Editing an antibody Fv against a J domain-containing protein

The starting design is an antibody Fv whose heavy chain (HC) supplies most of the contact with the target, a J domain-containing protein. The light chain (LC) holds one edge. The structures and binding effects here come from computation, not from measurement.

Target: MNYYDILGVDENADSESIKKAYKKLAKKHHPDLNPENVKSSEEHFKKINEAYHVLIDDKEREKYDQFGSEYIPRKAPQWQATNVWTGTWDYIR

Starting design: VH: EVQLVESGGGVVQPGGSLRLSCVASGFNILNQAINWVRQAPGKGLEWVAFVIPLIDVIYYAESVRGRFTISRDDSKNTVFLQMDSLRPEDTAIYYCAKNTIMYTSENSVRLIYHWGQGTLVTVSS VL: QSALTQPASVSGSPGQSITISCTGTSSNIGGNNYVSWYRQHPGEAPKAIIFDVSSRPSGISNRFSGSKFGNTASLTISGLQAEDEADYYCAALANKVEWLFGGGTKVTVL

This is the structural model for those sequences.
């Protein structure tokens, strides 16, 4: 449910632990690595990327920890893809 | 306005080395699936390698495994293909190409969509 | 040598329809729908014209259509035009990330 649960890490996890968890989940759910389950993988991948984007950025993480369920992430549209969508994924800041 | 520009091709003797560069613009290369595809003169296309830099996922074709190595420079939005122990059959135009990732309502698109112009590698004795 | 088999050449007159075959195995073309077609004019990079067997990227004419049956994919070009003279490659996904290409078909417009 929350970003820590999505990544499967402790709320006190350091950035190295967050990166490690992200890489593991990204390999499992990345659409290019999961050709048989792209729709499901895409949906999981969006959630993982949002959590990672927030928790790996010290400033955004502090906001998230402070505001909890009222937190609104500040991010570029990086999960939107079109049929030939090639836009920038900005889930690392 | 996605663009990929290859460079670093040239003429080299068998057993030699070259490093190809693929510079990306219009997108962040770190989180994208990037392919190397080559084409020998007058021949067809051959997939060579695949990388997703952010998560350190790399695959190589059997014909180049152990001789070719992918690396990157994230600050320059660049992927490299280090080619060692080059053979005459490695002579080809080398393309850097990006997969499309779909977030549309209908699809599972696995497509090598954006291609650079290619860089020529000639391995001759 | 090529894992996917295409005819070396196909020709047609302007206005006609031609079809290019691409035969693989049950472990690639027969096993999934990740089948693509690329057109390559001389001196240019390949350009995707069909993906997922029969879908067209934005900007590709509906004169291009794709299909498959069993282990064979087909590209049909209707209303053949001079600019269709090019090399055409099929591609199929063999595993998670590896693409297999056909040997290419030279299309000649008579």
């Amino acid at each position: 449910m929350n970003y820590y649960d999505i990544l499967g890490v402790d709320e006190n996890a350091d950035s190295e632990s967050i990166k490690k968890a992200y890489k593991k989940l990204a390999k499992k759910h990345h659409p290019d690595l999961n050709p048989e389950n792209v729709k499901s993988s895409e949906e999981h991948f969006k959630k993982i990327n949002e959590a990672y984007h927030v928790l790996i950025d010290d400033k955004e993480r502090e906001k998230y920890d402070q505001f909890g369920s009222e937190y609104i992430p500040r991010k570029a549209p990086q999960w939107q893809a079109t049929n030939v969508w090639t836009g920038t994924w900005d889930y690392i800041r | 306005e996605v663009q990929l520009v290859e460079s670093g091709g040239g003429v080299v003797q068998p057993g030699g080395s070259l490093r190809l560069s693929c510079v990306a613009s219009g997108f962040n290369i770190l989180n994208q699936a990037i392919n190397w595809v080559r084409q020998a003169p007058g021949k067809g296309l051959e997939w060579v390698a695949f990388v997703i830099p952010l998560i350190d996922v790399i695959y190589y074709a059997e014909s180049v495994r152990g001789r070719f190595t992918i690396s990157r420079d994230d600050s320059k939005n660049t992927v490299f293909l280090q080619m060692d122990s080059l053979r005459p059959e490695d002579t080809a135009i080398y393309y850097c190409a990006k997969n499309t990732i779909m977030y549309t309502s209908e699809n599972s698109v696995r497509l090598i969509y954006h291609w650079g112009q290619g860089t020529l590698v000639t391995v001759s004795s | 040598q090529s894992a996917l088999t295409q005819p070396a050449s196909v020709s047609g007159s302007p206005g006609q329809s031609i079809t290019i075959s691409c035969t693989g195995t049950s472990s690639n073309i027969g096993g999934n729908n990740y089948v693509s077609w690329y057109r390559q004019h001389p001196g240019e990079a390949p350009k995707a014209i069909i993906f997922d067997v029969s879908s067209r990227p934005s900007g590709i004419s509906n004169r291009f259509s794709g299909s498959k049956f069993g282990n064979t994919a087909s590209l049909t070009i209707s209303g053949l035009q001079a600019e269709d003279e090019a090399d055409y490659y099929c591609a199929a996904l063999a595993n998670k990330v590896e693409w297999l290409f056909g040997g290419g078909t030279k299309v000649t417009v008579l």

Numbering runs sequentially along each chain, with no antibody scheme. Binder residues carry HC or LC, and unprefixed residues are the target's.

In CDR-H2, HC F50, I52, L54, I55 and V57 cover a patch made of Y22, K23, A26, K27, H30 and L33, while HC D56 forms a salt bridge with K23. HC A33, N99 and R110 gather around D32. Further along, HC S108 meets V38, HC Y103 meets E42, and LC Y34 and L93 rest on P35. Each step edits the template, meaning the best design so far.

1. I'd call HC F50N/S108V a predicted loser for binding the target. In the template, HC F50 lies against L33 and HC S108 against V38. The variant has no reliable pose, so its contacts are unknown. A small amide is plausibly a poor substitute for a ring beside leucine, but either edit could be responsible.

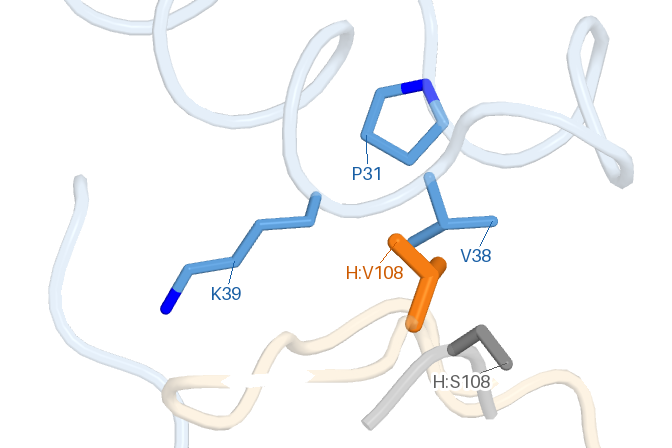
HC S108V overlaid on the earlier pose near P31, V38 and K39, with the old side chain gray, the new one orange and target residues blue. The close-ups each come from a single predicted structure, whose polar contacts are dashed; the text follows the consensus of the predictions, so the two can differ.

2. With HC K98S/N99Q, the modelled complex seems more loosely bound. HC K98 only grazes T86, whereas HC N99 hydrogen-bonds to D32. Glutamine keeps the amide but extends it by a carbon, which may spoil that geometry. The variant cannot be placed dependably, so this is only inference.

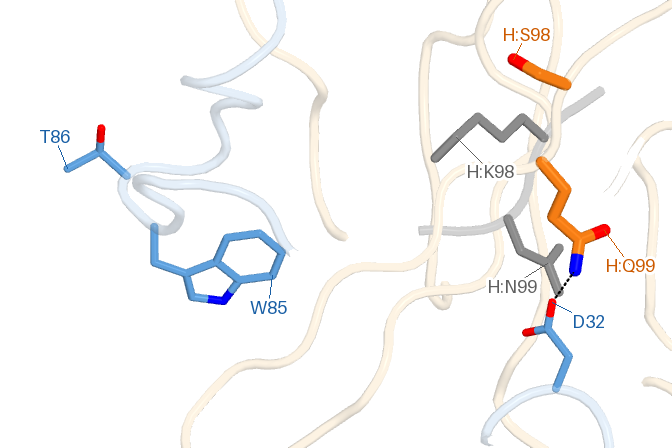
HC K98S/N99Q with D32, W85 and T86.

3. Carrying HC L54E/N99P, the binder is predicted to be impaired in binding. Glutamate puts a charge where HC L54 rests on Y22, and proline cannot donate the hydrogen bond that HC N99 gives D32. Both are plausible costs, though no trustworthy pose emerges.

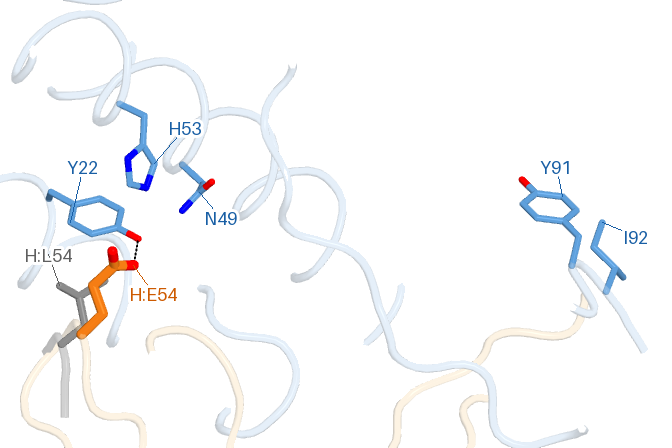
HC L54E with Y22, N49, H53, Y91 and I92.

4. Predicted binding under HC T104I with LC L93G is impaired. HC T104 has no consistent contact, while LC L93 packs against P35. Glycine removes that nonpolar side chain, a likely cost, but the pose is uncertain and the edits are not separated.

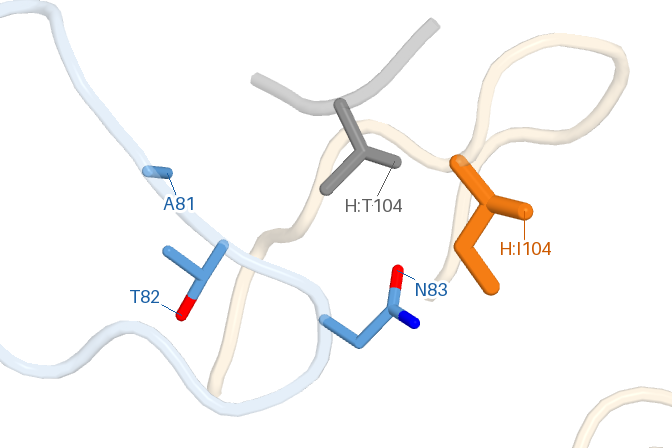
HC T104I overlaid on the earlier pose near A81, T82 and N83.

5. Relative to the template, HC F50I/N99D greatly weakens the computed association. Isoleucine offers L33 less surface than the ring does, and aspartate replaces the hydrogen-bond donor to D32 with a like charge. Repulsion is a reasonable guess, with no settled pose to check it against.

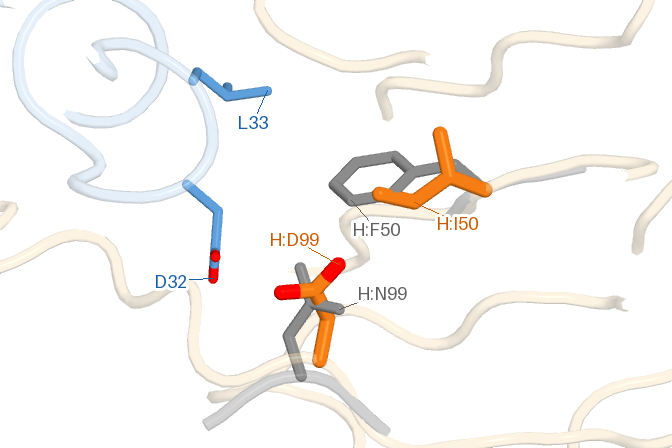
HC F50I/N99D overlaid on the earlier pose near D32 and L33.

6. HC I55D likely makes a looser binder, by prediction. HC I55 nestles against K23, A26 and K27. An acid might seem suited to two lysines, but their stems are hydrocarbon, and with A26 they probably form a nonpolar seat. The aspartate variant finds no convincing pose.

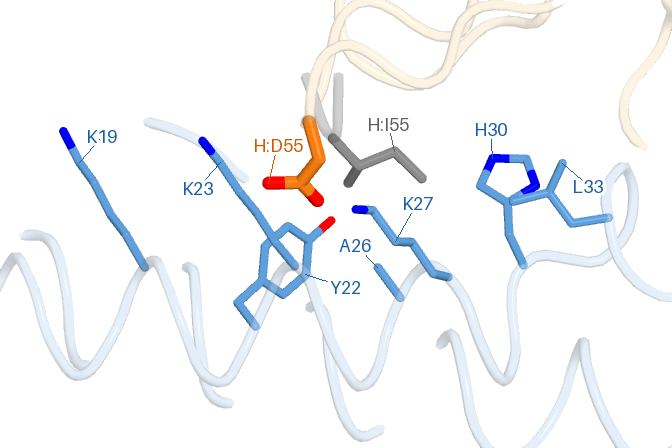
HC I55D overlaid on the earlier pose near Y22, K23, A26 and K27.

7. I'd call HC N99Y a loser for predicted binding. Here the partner of D32 changes alone, and again the pose is unreliable. Glutamine, proline, aspartate and tyrosine have all appeared in poorer designs, suggesting that this position needs a compact, neutral hydrogen-bond donor. The starting design remains the template.

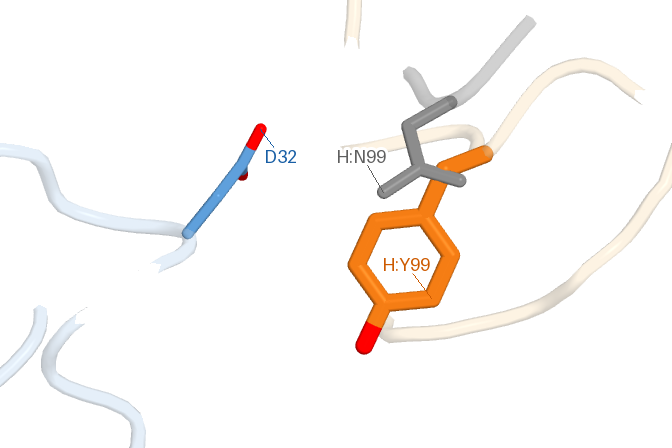
HC N99Y with D32.

8. With HC Y103R/S105P, the modelled complex seems far more tightly bound. HC Y103 simply leans on E42, whereas arginine forms a salt bridge with it and packs against W89. HC S105 only brushes K39, whereas proline also reaches W89. The pose shifts, adding a backbone hydrogen bond between HC N31 and H30 and bringing HC I101 onto P31 and E42. Charge pairing and a stiffer CDR-H3 may both contribute. Both edits enter the template.

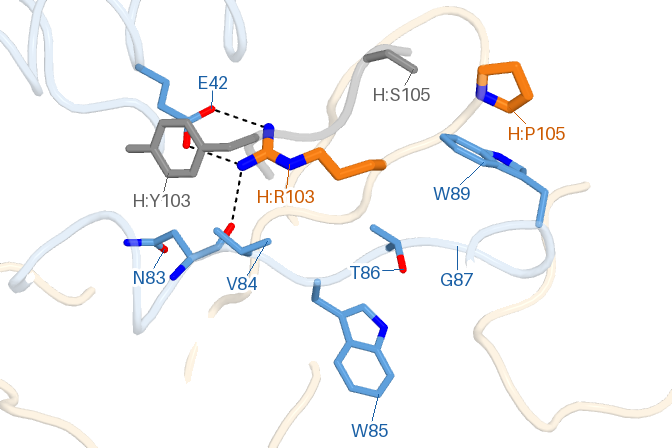
HC Y103R/S105P with E42, W85 and W89, the old binder overlaid on the new pose.

9. Carrying HC S108F, the binder is expected to bind less well than the new template. Serine touches only V38, while phenylalanine spreads over P31, V38 and E42, and the pose moves. The extra contact does not explain the loss. Perhaps the ring displaces a better fit.

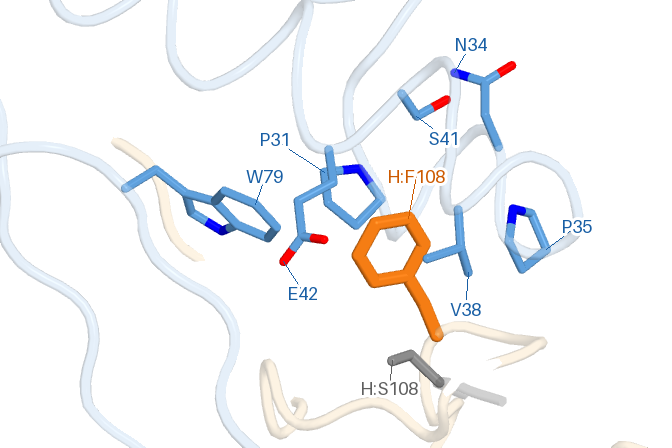
HC S108F with P31, V38 and E42, the old binder overlaid on the new pose.

10. Computed binding under HC A33S with LC F51L is impaired. Serine keeps the packing of HC A33 on D32 and adds a hydrogen bond, while LC position 51, in the framework, has no lasting target contact either way. However, the pose shifts, and the HC N31 bond to H30, HC I101 on E42 and HC R103 on W89 all disappear. Those losses may outweigh the new bond, whichever edit causes them.

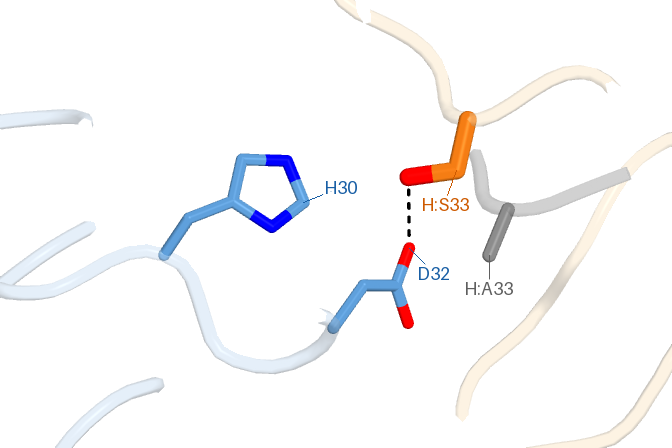
HC A33S with H30 and D32.

11. Relative to the template, HC P105T sharply weakens the predicted association. Proline packs against W89, but threonine holds no steady contact. As the pose moves, HC R103 also leaves W89, HC I101 leaves V38 and LC K96 leaves P35. This single edit shows that the proline matters, probably by shaping the loop as well as by packing.

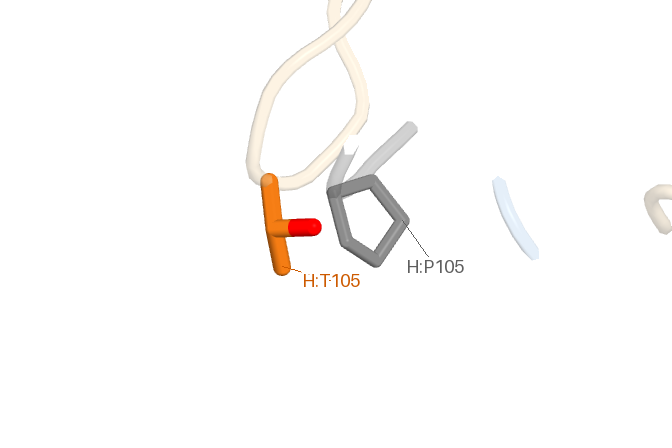
HC P105T, the old binder overlaid on the new pose, with no target residue near enough to draw.

12. HC I101V likely makes the binder looser, according to the prediction. Isoleucine spans P31, V38, E42 and W79, but valine, one carbon smaller, keeps only V38. A new contact between HC S108 and K39 apparently does not make up for the lost reach.

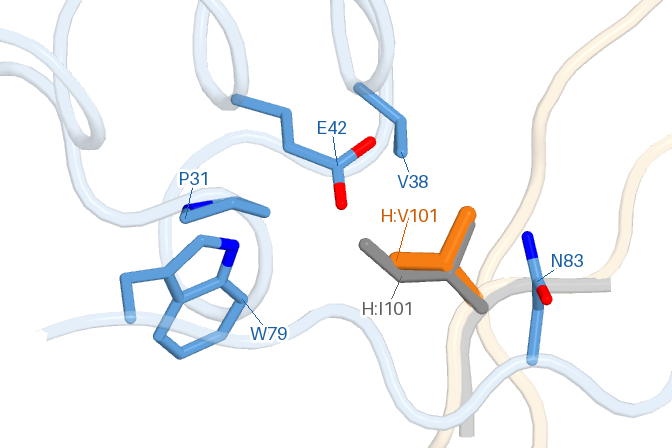
HC I101V with P31, V38, E42 and W79.

13. I'd call HC R103K with LC L93T a heavy loser for predicted binding. Lysine keeps the salt bridge to E42, but gives up W89 and sits near the like charge of K46. LC T93 lets go of P35, as does LC K96. The shifted pose adds HC F50 on D32 and HC S108 on K39. The blame cannot be divided, but keeping the salt bridge is evidently not enough.

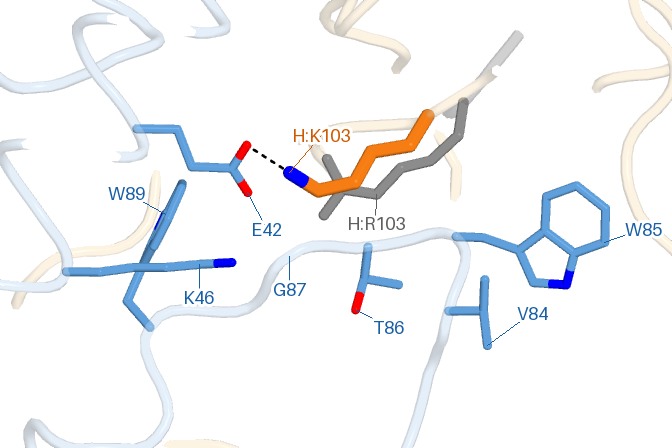
HC R103K with E42, K46 and W89.

14. With HC I52S, the modelled complex seems much more loosely bound. HC I52 packs against both H30 and L33, and the serine variant has no dependable pose. A small polar side chain probably leaves a gap in the middle of this nonpolar contact.

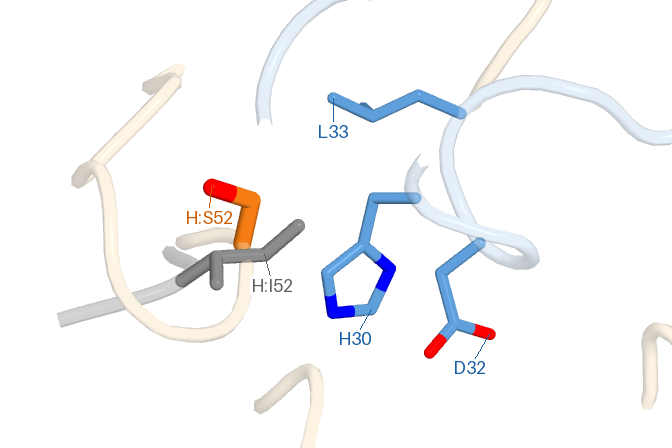
HC I52S overlaid on the earlier pose near H30, D32 and L33.

15. Carrying HC S108Y with LC Y34N, the binder is impaired in computed binding. The new tyrosine keeps V38 and adds K39, and HC Q32 gains contact with W79. Meanwhile LC N34 only skims P35, where LC Y34 both packs and hydrogen-bonds to the backbone. Either that lost grip or the bulk at HC position 108 could explain the result.

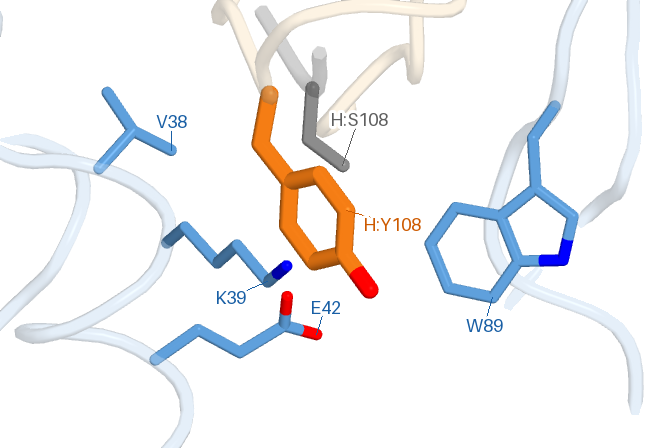
HC S108Y with V38, K39, E42 and W89.

16. Predicted binding under HC R110I is improved. Arginine packs against D32 and hydrogen-bonds to its backbone. Isoleucine gives up the bond, keeps the packing and adds V38, although HC I101 loses E42. Nonpolar contact with V38 seems worth more here than the polar bond. The edit joins the template.

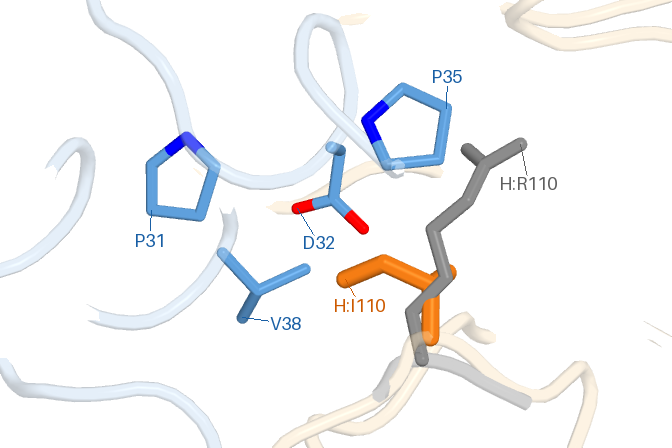
HC R110I with P31, D32, P35 and V38.

The best design overall carries HC Y103R/S105P/R110I and is predicted to bind far better than the start.

Final design: VH: EVQLVESGGGVVQPGGSLRLSCVASGFNILNQAINWVRQAPGKGLEWVAFVIPLIDVIYYAESVRGRFTISRDDSKNTVFLQMDSLRPEDTAIYYCAKNTIMRTPENSVILIYHWGQGTLVTVSS VL: QSALTQPASVSGSPGQSITISCTGTSSNIGGNNYVSWYRQHPGEAPKAIIFDVSSRPSGISNRFSGSKFGNTASLTISGLQAEDEADYYCAALANKVEWLFGGGTKVTVL

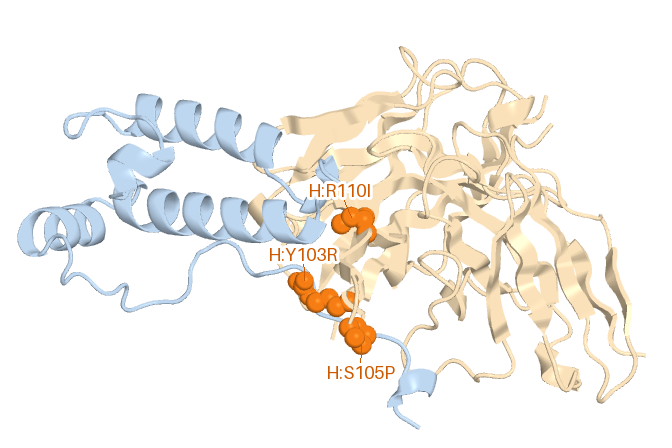
The whole final complex, with the target pale blue, the binder pale orange and side chains that differ from the start as orange spheres.

The final interface is modelled with confidence. HC N31 hydrogen-bonds to Y22 and, through backbone bonds, to H30 and W79, while HC Q32 and T100 meet Q80, T82 and N83. HC R103 keeps E42 but now packs against W85, and HC P105 shows no steady contact, so the earlier W89 packing deserves caution.

What does this target want? The predictions favor substantial nonpolar side chains on the patch from Y22 to L33, most clearly HC I52 and I55, with HC F50 and L54 supported only by paired edits. They favor HC N99 as a compact donor to D32, isoleucines at HC 101 and 110 against V38, and HC R103 facing E42 in a loop containing HC P105. At P35, the better designs keep LC Y34 and L93. The changes to avoid are small polar or acidic replacements in the nonpolar patch, a trimmed HC I101, loss of the proline, and a bulky ring at HC 108, even when it adds contact.